User: What is the target, and how does the starting design sit on it?

The target, a response regulator from a Chloroflexota bacterium (possibly one domain of it): MTTLLYVEDHPPARLLMQAIIAELTDCELITAESGAAARALLTQHTPDLYIIDLDLPDTDGLALAAALTQTHAAPVILVSAYAEAIQTDQFTHSDYVYLAKPLDPDDVAAAVRRALARH

The starting 67-residue minibinder: MRESFEERFEKAKKRLKKLGGLDDVQEFYEAVFRNGKDGEKAERYMRILEKLITMVEEEEEEERKKK

Predicted starting complex, target first:
Amino acid sequence: MTTLLYVEDHPPARLLMQAIIAELTDCELITAESGAAARALLTQHTPDLYIIDLDLPDTDGLALAAALTQTHAAPVILVSAYAEAIQTDQFTHSDYVYLAKPLDPDDVAAAVRRALARH
Amino acid sequence: MRESFEERFEKAKKRLKKLGGLDDVQEFYEAVFRNGKDGEKAERYMRILEKLITMVEEEEEEERKKK
Repeated sequence: MTTLLYVEDHPPARLLMQAIIAELTDCELITAESGAAARALLTQHTPDLYIIDLDLPDTDGLALAAALTQTHAAPVILVSAYAEAIQTDQFTHSDYVYLAKPLDPDDVAAAVRRALARH
Repeated sequence: MRESFEERFEKAKKRLKKLGGLDDVQEFYEAVFRNGKDGEKAERYMRILEKLITMVEEEEEEERKKK
């Protein structure tokens, strides 16, 4: 069973990702509403993939990705409402996969498959 | 006796209005509408929309039980 961890503070966005993953993949999705919640989940779970919203209220999404992967190594998908930020130099040299909001279900499924195939 | 895509879309719209106009759900609802009735992609996205609305309704029901 492949387990994905999605970190997103907005409840409808968490539910949208749950619906996308349920309909288009055979993965299990667990969600966290904050960076702190995500860190707490790692005491009980070992996700195969992280999906992290860069716009979190309590932490920098990149800093969170680093912290989570240091605890449990797994590939990362970054999600941003700002496609412009995705194209800036701070993201161009990372191994991370990037998605822009608004989320397109087919793009999400493809990103998940691509990220999992690399690891 | 299949419902048409338009009938399903109108039902989804009514259900969304009861939920108070959630921004992320509303944007996805409009994306489904823009894809129209076009084959397998439209059907996939409609199923995701319908599932999402059901999940939001279930979340609201669970929140009411906590009170």

Reply: All structures and binding effects here are computed, and none is measured. The binder's third helix lies along the target's helical stretch from Leu15 to Leu24 and reaches its Asp104, Pro105 and Asp106. From the binder's second helix, Asp24 hydrogen-bonds to the target's His10, and Phe28 rests on the target's Leu16 and Pro105.

User: What happens with the binder swaps Ile48→Met, Met55→Thr and Glu59→Leu?

Reply: Ile48 nestles among the target's Ala19, Ile20, Glu23, Leu24 and Pro105. Met55 lies on target Leu15, Gln18 and Ala19, and Glu59 on Leu15. The design is computed to be strongly unfavorable. No reliable binding arrangement emerges, and no single swap can be blamed.

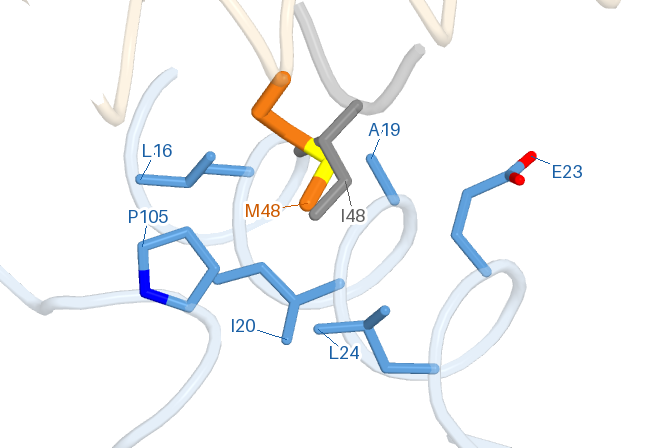
Ile48→Met near target Ile20, Leu24 and Pro105, with the old side chain gray, the new one orange and target residues blue. In every panel, a dashed line is a polar contact in that particular model; the text goes by what most predictions agree on, which may be fewer bonds.

User: And Leu52→Pro?

Reply: Leu52 covers the target's Leu15 and Leu16. Proline is computed to be highly unfavorable, leaving the binder's placement uncertain. Lacking a backbone amide hydrogen, it probably disrupts the third helix.

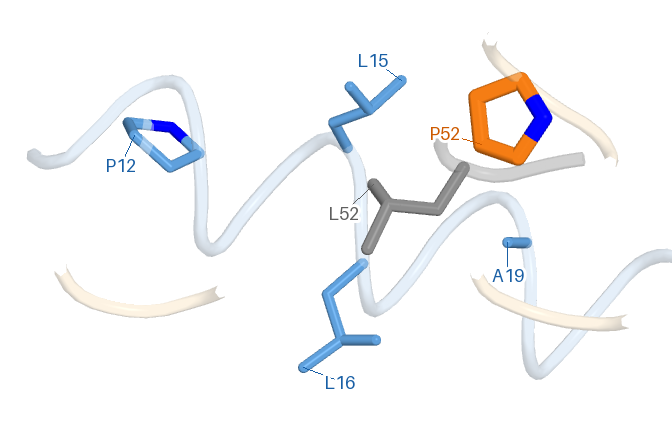
Leu52→Pro beside target Leu15 and Leu16.

User: What about Lys41→Arg with Arg47→Gly?

Reply: Lys41 grazes the target's Asp106, while Arg47 forms a salt bridge with its Glu23. The pair is computed to be unfavorable, with no dependable docking. Glycine cannot keep that bridge and may loosen the helix.

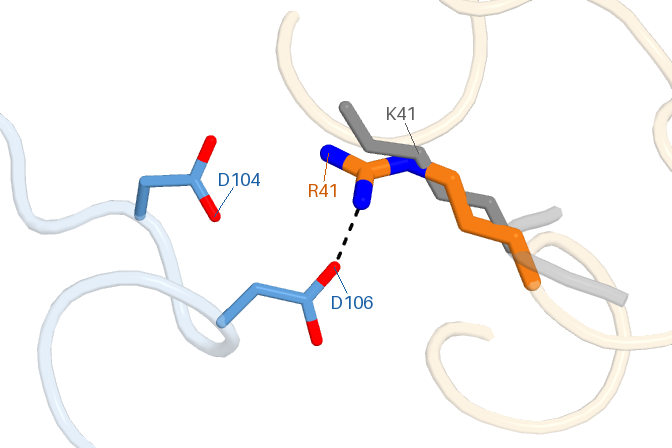
Lys41→Arg near target Asp104 and Asp106.

User: Ile48→Tyr with Met55→Leu?

Reply: These replace the contacts around target Ile20 and Leu15, respectively. Together they are computed to be very unfavorable. The model finds no convincing fit; tyrosine may be too bulky here, though its effect is not isolated.

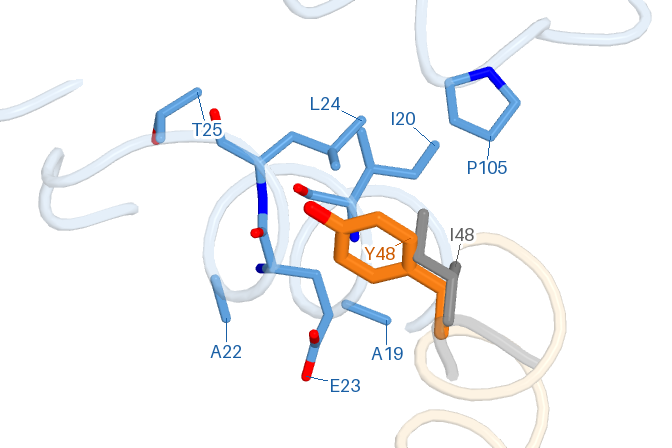
Ile48→Tyr, laid onto the earlier design's pose, near target Ile20, Glu23 and Leu24.

User: How does Ala42→Ile fare?

Reply: Ala42, in the third helix, has no lasting target contact. The swap is computed to be strongly favorable and becomes the running best. Isoleucine does not touch the target either, but binder Phe28 gains target Pro102 and Asp104 while leaving Leu16. Binder Tyr45 now packs against target Asp104, and binder Asp24 leaves target Pro12. Better packing within the binder may reposition its helices.

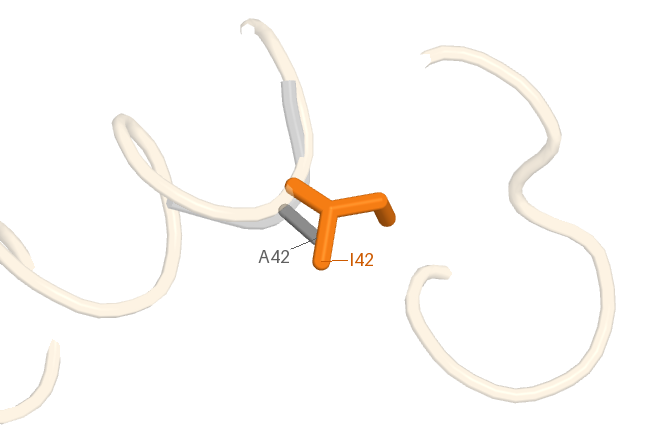
Ala42→Ile, with no target residue close enough to draw.

User: From there, Phe28→Met, Arg44→His and Leu52→Met?

Reply: Phe28 covers target Pro102, Asp104 and Pro105. Arg44 touches target Leu24 and bridges to Asp106, and Leu52 sits on target Leu15 and Leu16. This combination is computed to be unfavorable. Met52 keeps its partners, but Met28 retains only Pro105, and His44 trades the salt bridge for a hydrogen bond. The binder shifts, and its Tyr45 loses Asp104. New bridges from binder Lys41 to both aspartates apparently fail to compensate.

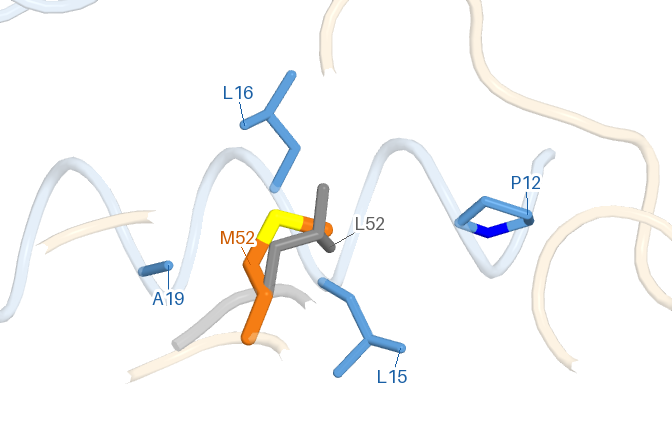
Leu52→Met beside target Leu15 and Leu16.

User: Ile48→Leu with Lys51→Tyr?

Reply: Ile48 fills its usual site, and Lys51 leans on target Ala19. The result is computed to be sharply unfavorable, without a trustworthy complex. Leucine's different branching or the lost charge near target Glu23 could be responsible.

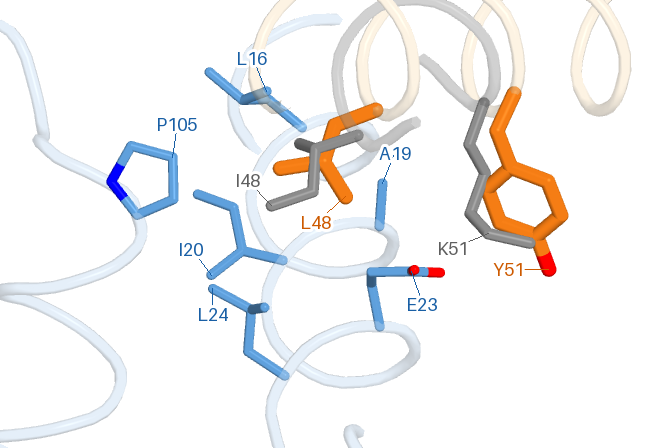
Ile48→Leu and Lys51→Tyr near target Ala19, Ile20 and Glu23.

User: Tyr29→Phe alone?

Reply: Tyr29, in the second helix, only brushes target Leu16 and Pro105. Removing its hydroxyl is computed to be strongly unfavorable. Phe29 holds no stable target contact, but so small a loss does not explain so large a drop.

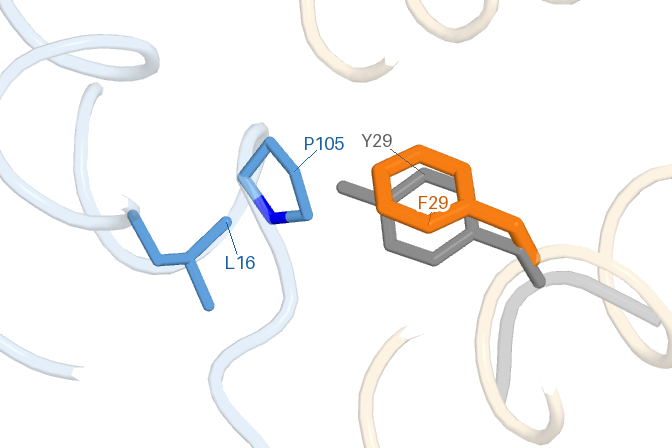
Tyr29→Phe near target Leu16 and Pro105.

User: Lys51→Arg with Met55→Gly?

Reply: Lys51 touches target Ala19, and Met55 spans target Leu15, Gln18 and Ala19. This design is computed to be favorable, making it the running best. Arg51 keeps Ala19 and adds packing and a salt bridge with target Glu23, while Gly55 just skims Leu15. Arginine's long reach toward the acid is a plausible cause, although the swaps are not separated.

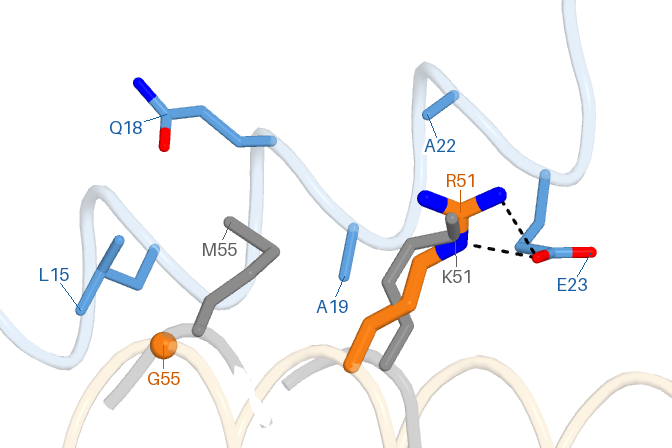
Lys51→Arg and Met55→Gly along target Leu15, Ala19 and Glu23.

User: Gly21→Glu with Tyr29→Phe?

Reply: Gly21 sits in a loop with no regular target partner, and Tyr29 grazes target Leu16 and Pro105. The pair is computed to be about neutral, so the running best stands. Glu21 gains no partner, but Phe29 now packs against Leu16, suggesting that its effect depends on the surrounding sequence.

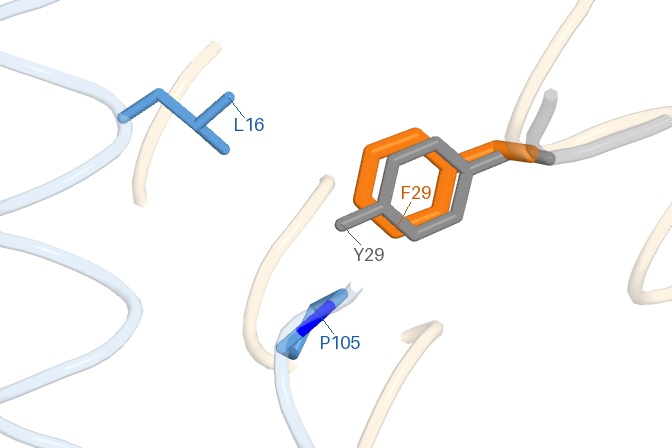
Tyr29→Phe beside target Leu16 and Pro105.

User: Gln26→Phe, Ala31→Arg and Val56→Ala?

Reply: Only Val56 reaches the target, lightly, at Pro12 and Leu15. The set is computed to be unfavorable. Ala56 still brushes Leu15, and the other new residues find no partner, so the contacts offer little explanation.

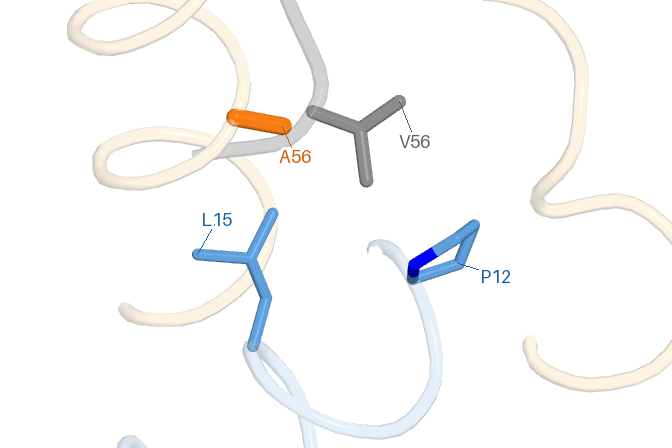
Val56→Ala near target Pro12 and Leu15.

User: Val32→Leu with Asn35→Gly?

Reply: Both lie in the second helix without steady target contact. Changing them is computed to be highly unfavorable. Neither replacement engages the target, so the cause may lie within the binder, perhaps glycine weakening the helix.

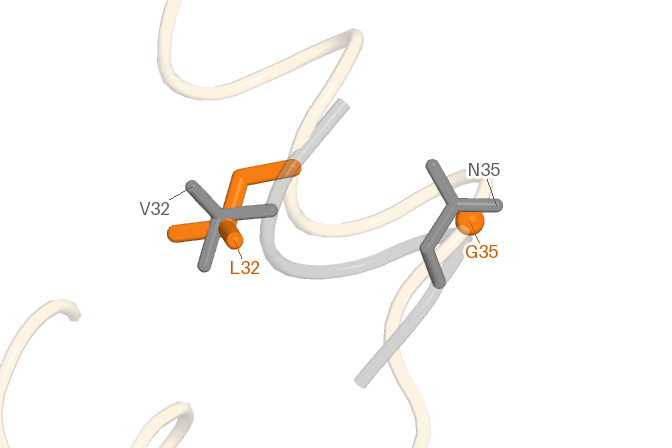
Val32→Leu and Asn35→Gly, with no target residue close enough to draw.

User: Val25→Ile, Tyr29→Phe and Val56→Ala?

Reply: Val25 has no consistent partner, Tyr29 skims target Leu16 and Pro105, and Val56 skims target Pro12 and Leu15. The combination is computed to be favorable and takes over as the running best. Ile25 reaches Pro12, Phe29 settles on Leu16, and Ala56 stays lightly on Leu15. Broader nonpolar coverage probably helps, though no swap earns the credit alone.

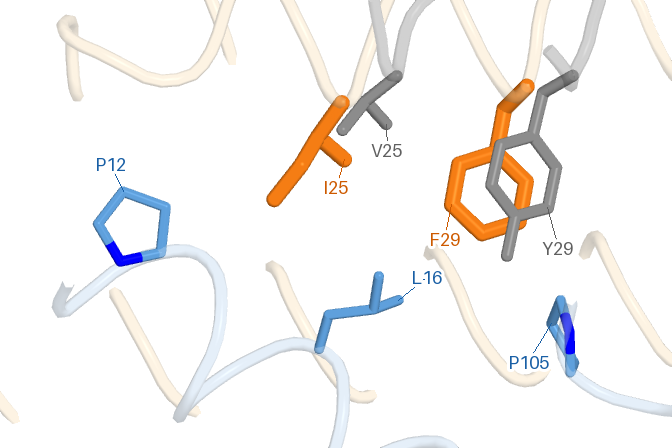
Tyr29→Phe and Val25→Ile near target Pro12, Leu16 and Pro105.

User: Leu52→Gly?

Reply: Leu52 still covers target Leu15 and Leu16. Losing its side chain is computed to be very unfavorable. Gly52 hardly reaches those leucines or Ala19. Binder Ile25 moves from target Pro12 to Leu16, and binder Arg51 loses target Ala22. Glycine likely leaves a hole in the hydrophobic interface.

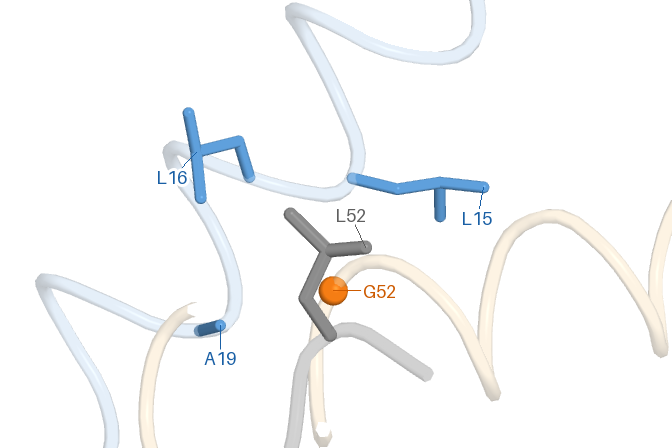
Leu52→Gly beside target Leu15, Leu16 and Ala19.

User: Tyr45→Asn with Ile48→Arg?

Reply: Tyr45 lies across target Asp104, Pro105 and Asp106, hydrogen-bonding to both aspartates, and Ile48 occupies the site by target Ile20 and Leu24. The design is computed to be strongly unfavorable, and its position is unresolved. Asparagine probably falls short of the aspartates, while arginine puts charge into a largely nonpolar site.

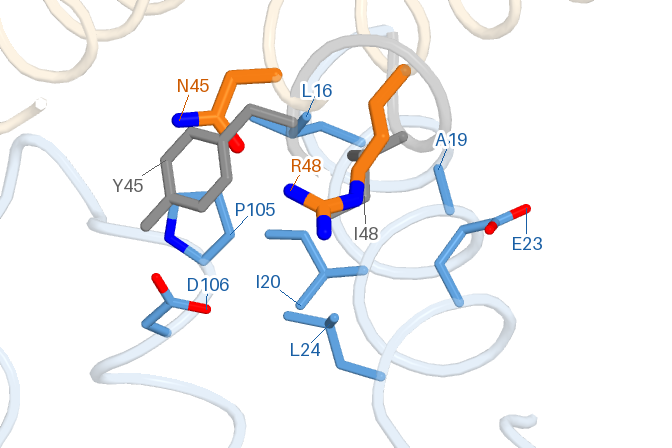
Ile48→Arg and Tyr45→Asn near target Ile20, Leu24, Pro105 and Asp106.

User: Phe28→Asn, Val32→Leu and Glu59→Leu?

Reply: Phe28 rests on target Pro102, Asp104 and Pro105, Val32 has no firm partner, and Glu59 touches target Leu15. These swaps are computed to be unfavorable. Asn28 only grazes target Leu16, Pro102 and Leu103, and Leu59 lets go of Leu15. Leu32 picks up Asp104 and Pro105, but seemingly cannot replace the aromatic ring.

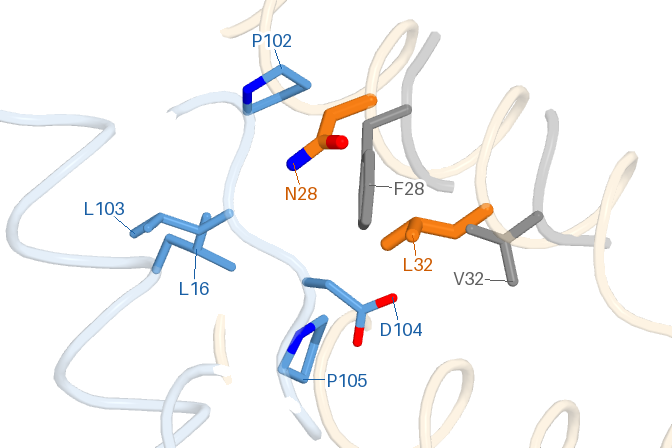
Phe28→Asn and Val32→Leu near target Pro102, Asp104 and Pro105.

User: Asp23→Asn?

Reply: The binder's Asp23 makes no persistent target contact. The swap is computed to be essentially neutral and is not kept. Asn23 finds no partner either, so this charge seems to matter little.

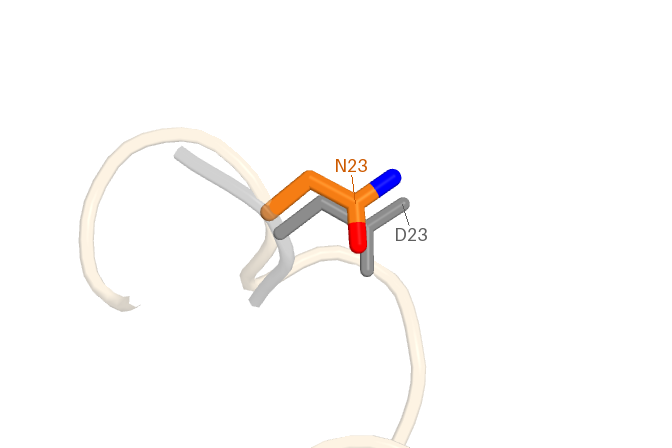
Asp23→Asn, with no target residue close enough to draw.

User: Which design is best overall?

Reply: The one carrying Val25→Ile, Tyr29→Phe, Ala42→Ile, Lys51→Arg, Met55→Gly and Val56→Ala. It is computed to be far more favorable than the start, with a confidently predicted interface.

Its sequence: MRESFEERFEKAKKRLKKLGGLDDIQEFFEAVFRNGKDGEKIERYMRILERLITGAEEEEEEERKKK

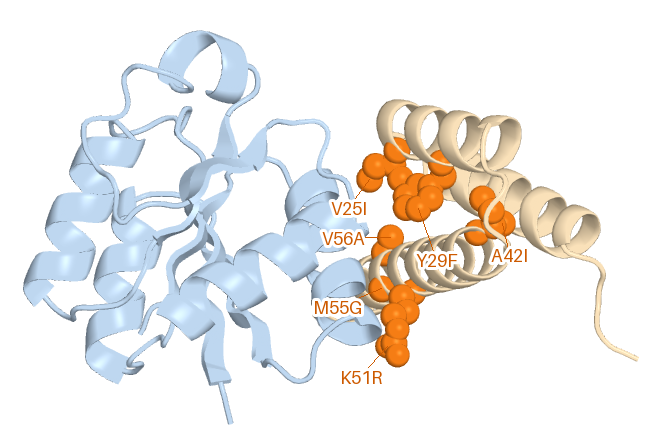
The whole final complex, with the target pale blue, the binder pale orange and side chains that differ from the start as orange spheres.

User: What does this target want from a binder?

Reply: The predictions favor a hydrophobic center: binder Ile48 between target Ile20, Leu24 and Pro105, and binder Leu52 over target Leu15 and Leu16. Binder Ile25 and Phe29 extend that cover to target Pro12 and Leu16, although Phe29 depends on context. Aromatic rings suit the target's Pro102 to Asp106 stretch, with binder Phe28 packing and Tyr45 also hydrogen-bonding. At the acidic edges, the favored design pairs binder Arg44 with target Asp106, and binder Arg47 and Arg51 with target Glu23. Binder Ile42 helps without touching the target, and positions 55 and 56 can be small.

The predictions argue against proline or glycine at binder position 52. They also disfavor replacing binder Ile48, Phe28, Tyr45, Arg44 or Arg47, though each of those changes comes only alongside other swaps.